Side-chain edits in a minibinder against a Sphingomonas DUF2383 protein

The target is a DUF2383 domain-containing protein from Sphingomonas.

Target sequence: MADTSNDITVVNSLIKTLNDSITGYQESAKDIGNQRLATMFQERAQERQQVVTQLQAEVARLGGDPNSGGSLLGSAHQIFLDLKSTITGKNDSAVLAEVQRGEEYLRDKFDTALADANLSASTRQVLEQAAQSVRQGADSVRQFNTAM

Starting 76-residue binder: MDDEDEEDRLLIEMQKLYKKFLKDPDNIELLIEAMRILYRLKRRNPGSFGGYYLQYHIDELEELIEILKERRKKRQ

Predicted complex (target, then binder):
Amino acid sequence: MADTSNDITVVNSLIKTLNDSITGYQESAKDIGNQRLATMFQERAQERQQVVTQLQAEVARLGGDPNSGGSLLGSAHQIFLDLKSTITGKNDSAVLAEVQRGEEYLRDKFDTALADANLSASTRQVLEQAAQSVRQGADSVRQFNTAM
Amino acid sequence: MDDEDEEDRLLIEMQKLYKKFLKDPDNIELLIEAMRILYRLKRRNPGSFGGYYLQYHIDELEELIEILKERRKKRQ
């Protein structure tokens, strides 16, 4: 049985994680020295913003509040990234490794959501498309990290 | 209501600790205090989705504290 309330909760949780991913890419683009990587990170942030917009539209279609996703850590996450740069310096390999770990976390969040048997078929289709975008982004970062 | 206010208060306190660290970046104790706040936030957010991102942040901070401890040890 489909449960609209469950769908809204699952999608909003993914929106929270996506918003933190967007912040992570934007801050990593500032810290990375390699300009091609900086451009790639900015592109990933824009792609993730498009995914957030799509998921917010799905929350609204389900009758939920599309602005309730938010970000768990908010402004503290941005300050933490500055703190991390201060401690470790601008090391492109370290920045890439942290981006890769964040991508794996996001992928696991989507896999968990898609394993929810109570997810409706229509919301599942939306999340499947979003998950494909996330996997493609994670693969591009991993290939860059491997080539370095 | 009180729970949401408490989370906001903890987040503000964590921001203050991080800002203090930026002004005094050898002060590992500020980051250890921030770690305690993160564990309190994790306990208050027991859902699987919320807890996963907090754990990533906790893991990152632990690594940074370790780096700073090694630097302090080498200076002595």

All structures and binding effects described here are computed predictions rather than experimental measurements.

Step 1. The starting binder, the first baseline, receives L11Y+F49P+Y53F. Leu11 in helix 1 touches target Leu73. In helix 3, Phe49 contacts target Ser13, Lys109 and Thr112, with backbone hydrogen bonding to Tyr105 and Lys109, and Tyr53 meets target Asp20 and Tyr105. The variant ranks far higher and becomes the baseline. Tyr11 spans target Leu72 and Leu73, Phe53 sits against target Leu73, His77 and Tyr105, and Pro49 makes only glancing contact. Binder Asp8 and Ile12 also reach target Leu72. Better coverage of the leucines may explain the gain, but no edit can be credited alone.

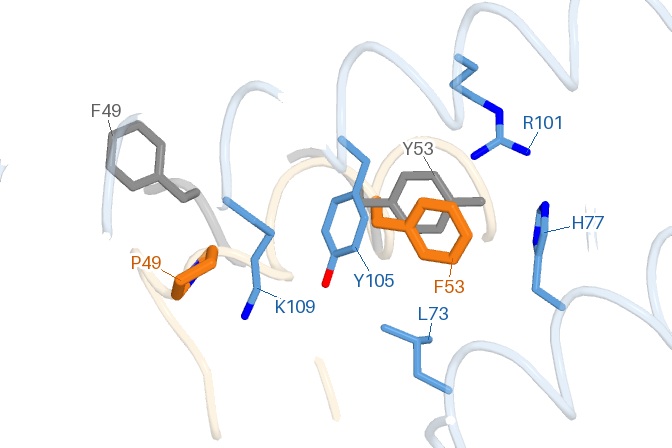
Y53F and F49P near target Leu73, His77, Tyr105 and Lys109, with the old binder laid onto the new pose, old side chains gray, new ones orange and target residues blue. Dashes in these pictures mark polar contacts in a single prediction; the text follows the consensus of the predictions, so the two can differ.

Step 2. G50D replaces a helix 3 glycine that only grazes target Tyr105. It comes out far ahead in the prediction and is carried forward. Asp50 rests against and hydrogen-bonds to target Tyr105 and forms a salt bridge with target Lys109. The gain probably comes from a short acidic side chain satisfying both neighbors where glycine offered nothing.

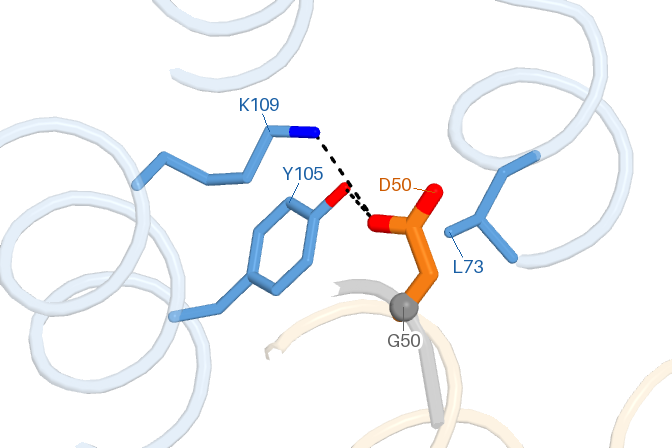
G50D with target Leu73, Tyr105 and Lys109.

Step 3. D8K reverses the charge of a helix 1 residue lying against target Leu72. The ranking is essentially unchanged, and the baseline stays. Lys8 keeps the contact, and charge probably matters little beside an uncharged leucine.

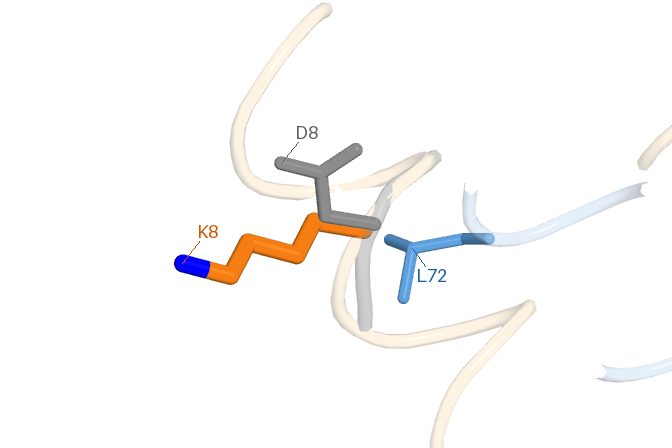
D8K with target Leu72.

Step 4. Q15I+H57T+L61S alters helices 1 and 3. Gln15 touches target Ser75, Ala76 and Ile79 and hydrogen-bonds to the Leu72 backbone. His57 hydrogen-bonds to target His77 and, like Leu61, touches target Phe80. The calculation favors the variant, which becomes the baseline. Ile15 lies on target Ala76 and Ile79, Thr57 keeps contact with Phe80, and Ser61 only skims it. Binder Glu60 gains a salt bridge to target Arg101. Isoleucine plausibly suits its nonpolar surroundings better than glutamine, although the edits are not separated.

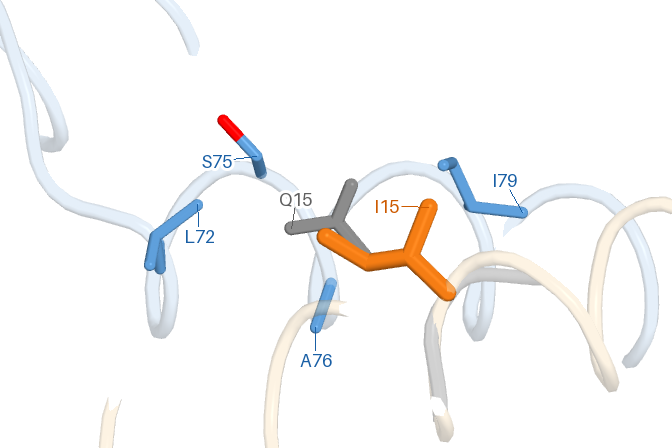
Q15I with target Leu72, Ser75, Ala76 and Ile79.

Step 5. R71Q changes a late helix 3 arginine that hydrogen-bonds to the backbone of target Ile87. The variant ranks level with the baseline and is not kept. Gln71 hardly reaches Ile87, and binder Glu60 loses its bridge to target Arg101, suggesting that neither interaction is essential.

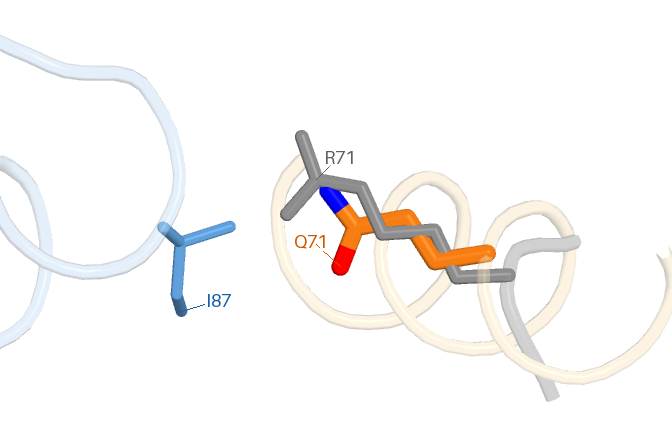
R71Q with target Ile87.

Step 6. D5E+P25K+R36E changes positions in helix 1, the following loop and helix 2, none in steady contact with the target. The prediction is about the same, and the baseline stands. Lys25 reaches target Thr86, while both glutamates stay clear of the interface. The added contact seems too peripheral to matter.

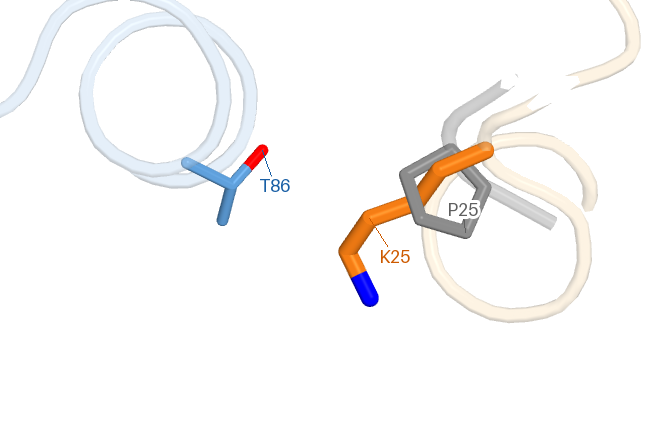
P25K with target Thr86.

Step 7. In I15E+D50L+F53D, Ile15 starts on target Ala76 and Ile79, Asp50 bonds to target Tyr105 and Lys109, and Phe53 lies among target Leu73, His77, Arg101 and Tyr105. The variant ranks far lower and is dropped. No reliable bound arrangement emerges. Placing charges at hydrophobic contacts while removing the polar bonds of Asp50 is a likely combined cause.

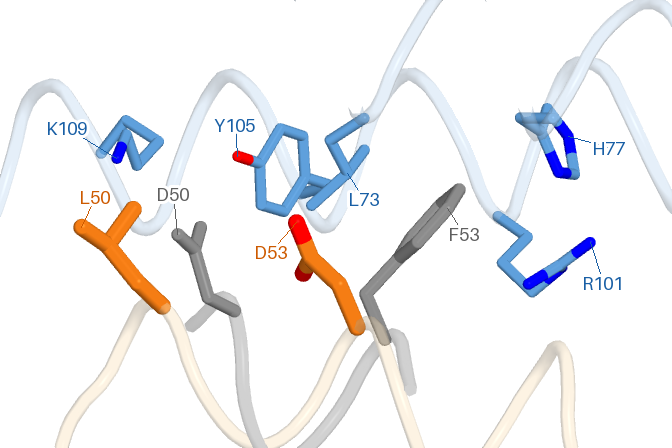
F53D and D50L near target Leu73, His77, Tyr105 and Lys109, with the variant laid onto the earlier design's pose.

Step 8. S61P replaces a serine within helix 3 that lightly brushes target Phe80. The calculation strongly disfavors it, so Ser61 stays. The model cannot place this binder with confidence. Proline lacks a backbone amide hydrogen and probably disrupts the helix that carries much of the interface.

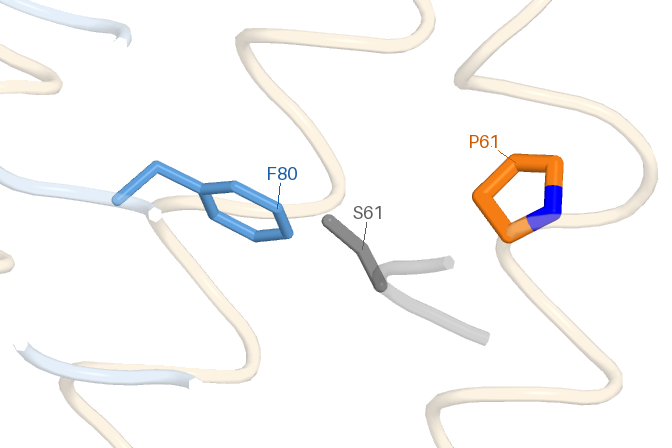
S61P near target Phe80, with the variant laid onto the earlier design's pose.

Step 9. L31F enlarges a helix 2 residue touching target Leu83. It comes out even with the baseline, which is retained. Phe31 keeps that contact, while binder Phe21 loses target Ile87. The extra bulk apparently adds no useful packing.

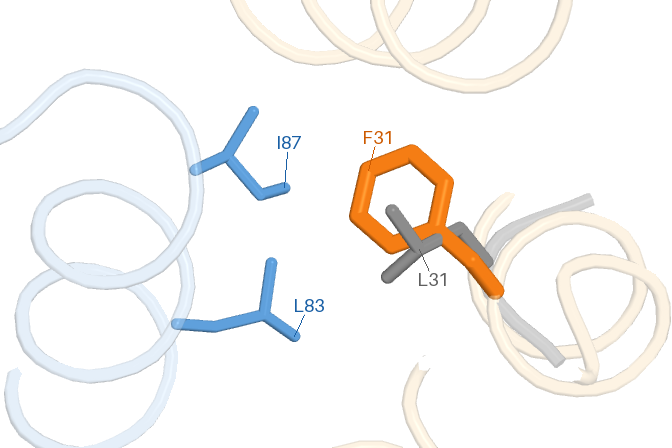
L31F with target Leu83 and Ile87.

Step 10. P49G+Y56H+L68F lies entirely in helix 3. In the baseline, Pro49 rests on target Tyr105, Asp108 and Lys109, Tyr56 on target Arg101, and Leu68 on target Ile87. The variant falls far behind in the prediction and is discarded. His56 adds a hydrogen bond to Arg101, but Gly49 only grazes Tyr105 and Phe68 has no steady contact. Lost packing at both ends of the helix, perhaps with added flexibility from glycine, may be responsible.

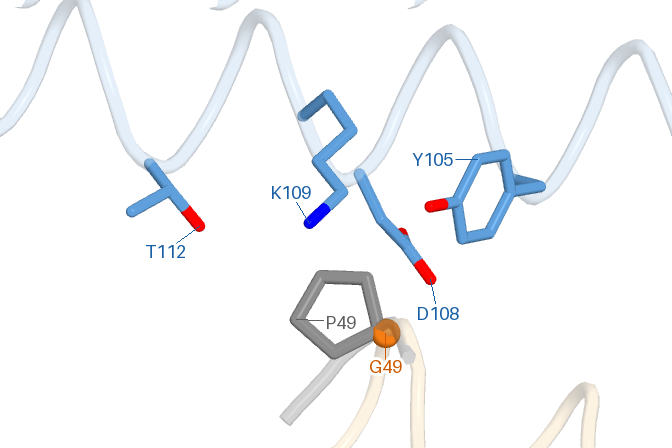
P49G with target Tyr105, Asp108, Lys109 and Thr112.

Step 11. D8M+P49H+F53I changes Asp8, beside target Leu72, along with Pro49 and Phe53, which both touch target Tyr105. It ranks far below the baseline and is set aside. Met8 keeps its contact, and His49 adds a hydrogen bond to target Thr112. However, Ile53 misses target His77 and Arg101, and binder Asp50 no longer packs against Tyr105. A poorer fit around that tyrosine is a plausible cause.

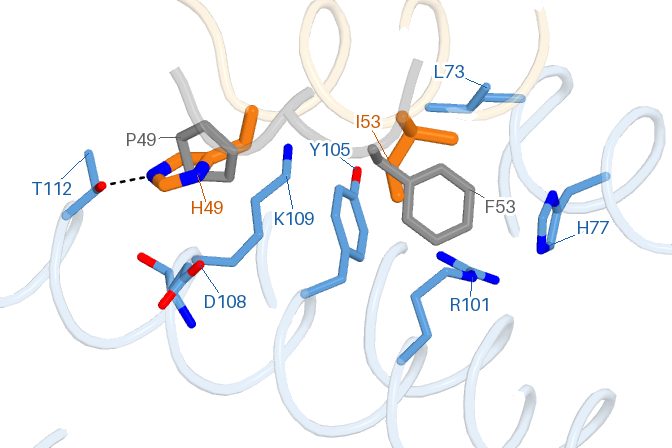
F53I and P49H with target His77, Arg101, Tyr105 and Thr112.

Step 12. D8E lengthens the acidic side chain next to target Leu72. The calculation shows no clear preference, and Asp8 remains. Glu8 makes the same contact, again suggesting a tolerant position.

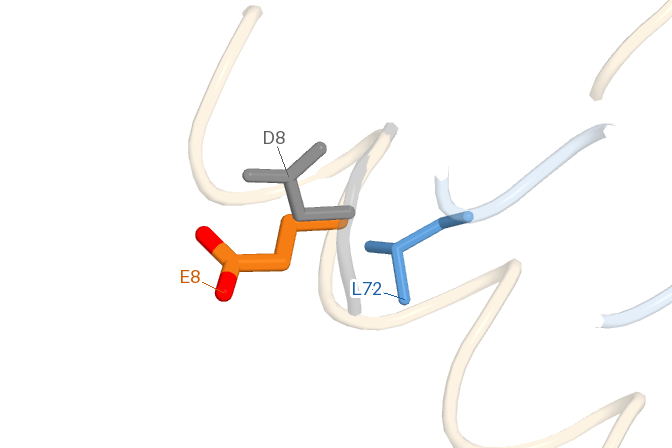
D8E with target Leu72.

Step 13. F53D, now alone, replaces the ring that touches target Leu73, His77, Arg101 and Tyr105. It comes out behind in the prediction and is not adopted. Asp53 keeps Tyr105 and gains a salt bridge and a backbone hydrogen bond to Arg101, but loses Leu73 and His77. The new bonds apparently do not repay the loss of a large nonpolar side chain. The drop is smaller than in step 7, implicating the other edits there as well.

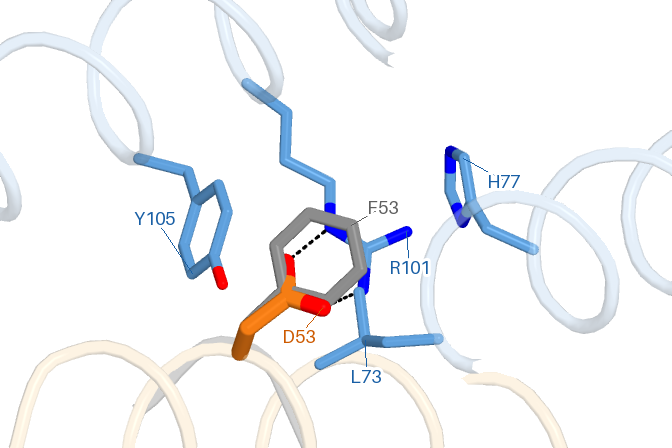
F53D with target Leu73, His77, Arg101 and Tyr105.

Step 14. Y18S+F21H+Y56I replaces three aromatic residues. In helix 1, Tyr18 covers target Ile79, Phe80 and Leu83, and Phe21 covers target Leu83 and Ile87. Tyr56 meets target Arg101. The variant is disfavored by the calculation, leaving the baseline in place. Ser18 retains only Ile79 and His21 only Leu83, while Ile56 still touches Arg101. Binder Leu31 also loses Leu83. Thinner coverage of this hydrophobic patch is the likely cost.

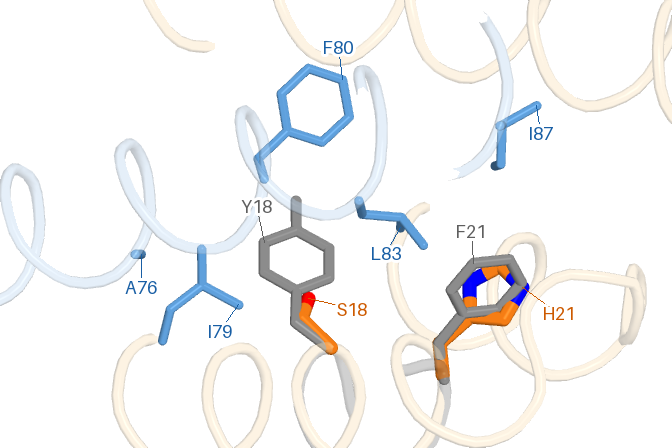
Y18S and F21H with target Ile79, Phe80, Leu83 and Ile87.

Step 15. P25R edits a loop residue with no steady target contact. The ranking holds level, so Pro25 stays. Like the lysine in step 6, Arg25 reaches target Thr86 without evident benefit.

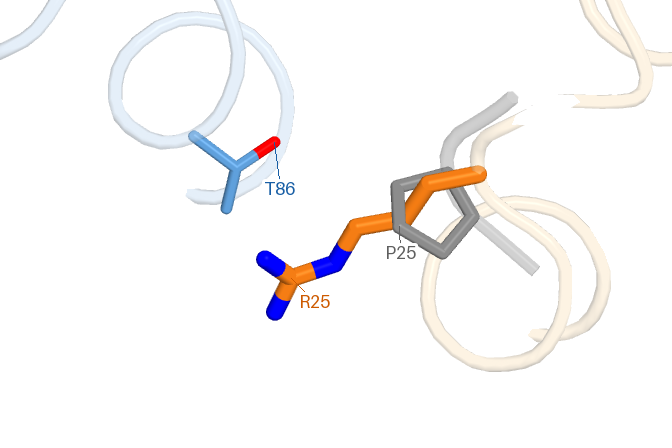
P25R with target Thr86.

Step 16. P49E+S61A+R71Y changes the proline on target Tyr105, Asp108 and Lys109, the serine near target Phe80, and the arginine bonded to target Ile87. The variant ranks far lower and is not carried forward. Glu49 hydrogen-bonds to target Thr112 but loses Lys109, Ala61 packs against Phe80, and Tyr71 only brushes Ile87. As in step 11, binder Asp50 stops packing against Tyr105. That shift, or an acid beside target Asp108, may contribute, though neither is isolated.

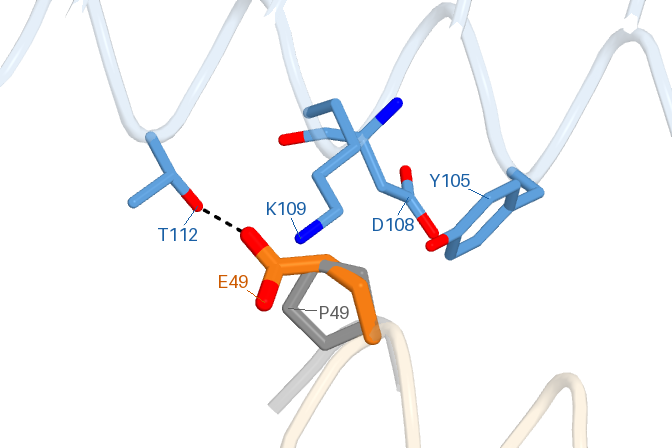
P49E with target Tyr105, Asp108, Lys109 and Thr112.

Step 17. Y56G+E60D+R71Q shortens Tyr56, on target Arg101, Glu60, which touches target Phe80 and bridges to Lys84 and Arg101, and Arg71, bonded to target Ile87. The prediction is effectively a tie, and the baseline is kept. Asp60 preserves both salt bridges, while Gly56 and Gln71 make little contact. The ring at position 56 therefore seems dispensable, at least in this combination.

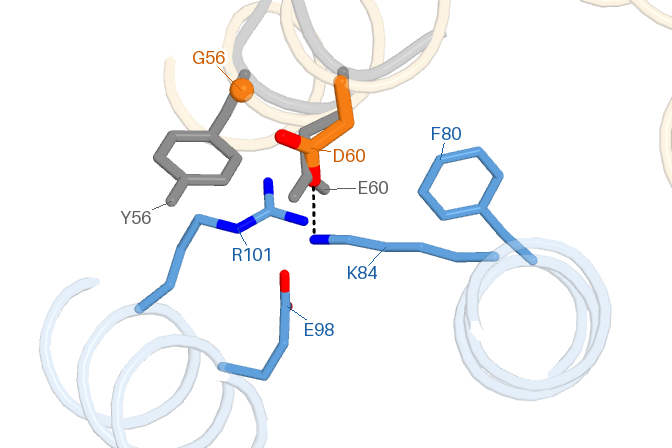
E60D and Y56G with target Phe80, Lys84, Glu98 and Arg101.

Step 18. R71L puts a nonpolar residue in place of the arginine bonded to the backbone of target Ile87. It ranks about the same and is not retained. Leu71 has no steady contact, supporting the inference that this bond contributes little.

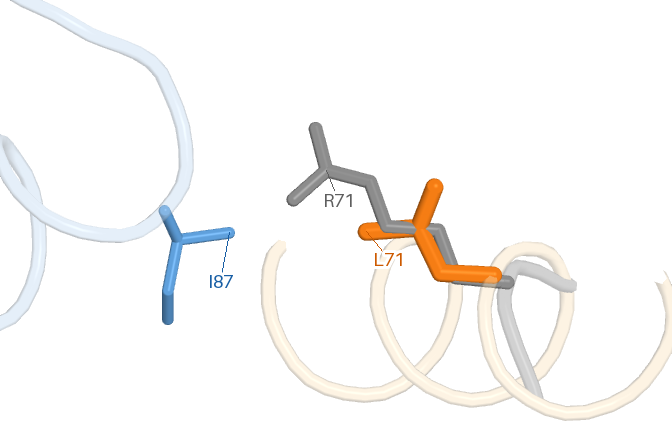
R71L with target Ile87.

Step 19. P49A+F53M+K74A changes Pro49 and Phe53, both against target Tyr105, and Lys74, a helix 3 residue clear of the interface. The calculation neither favors nor disfavors it, and the baseline stands. Ala49 touches target Tyr105 and Lys109, Met53 touches target Arg101 and Tyr105, and Ala74 stays clear. Binder Tyr56 gains target His77 and Glu98. Met53 loses Leu73 and His77, as Asp53 did, so contacts alone do not explain the tie; keeping a large nonpolar side chain may matter more.

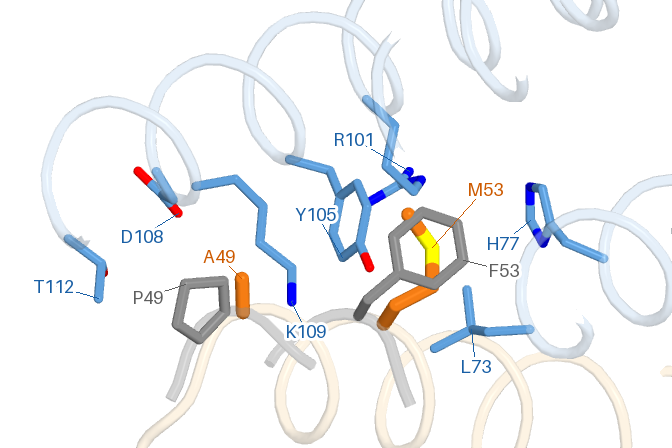
F53M and P49A with target Leu73, His77, Arg101, Tyr105 and Lys109.

The best design is the baseline from step 4, carrying L11Y+Q15I+F49P+G50D+Y53F+H57T+L61S. It ranks far above the start, and its interface is predicted with confidence.

Final sequence: MDDEDEEDRLYIEMIKLYKKFLKDPDNIELLIEAMRILYRLKRRNPGSPDGYFLQYTIDESEELIEILKERRKKRQ

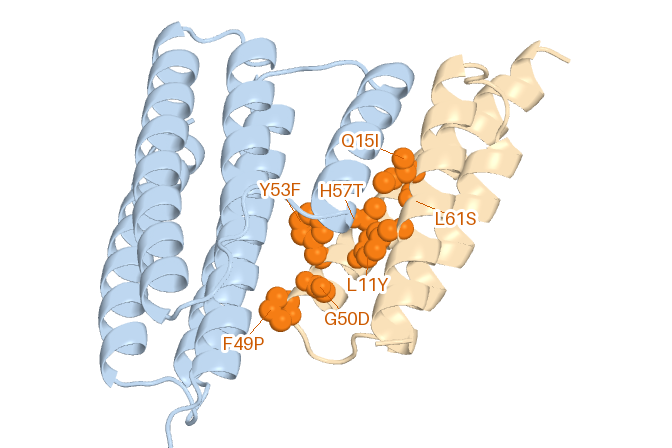
The final complex, with the target pale blue, the binder pale orange and side chains that differ from the start as orange spheres.

The predictions favor a binder that covers the target's hydrophobic helical face from Leu72 to Ile87. Binder Tyr11, Ile15, Tyr18, Phe21, Leu64 and Leu68 supply aromatic or aliphatic packing there, although their individual contributions are not isolated. Around target Tyr105, the calculation favors aspartate at binder position 50, paired with target Lys109, which is the clearest single gain. It also appears to prefer phenylalanine or methionine at 53 and a compact proline or alanine at 49. Either acid at binder position 60 can pair with target Lys84 and Arg101, while binder positions 8, 25, 31 and 71 tolerate some variation without gain.

The predictions argue against proline at binder position 61 and aspartate at 53. Less certainly, because these came with other edits, they disfavor glycine, histidine or glutamate at 49 and smaller polar residues in place of the helix 1 aromatics. On this target, an added hydrogen bond or salt bridge is not expected to make up for lost hydrophobic packing.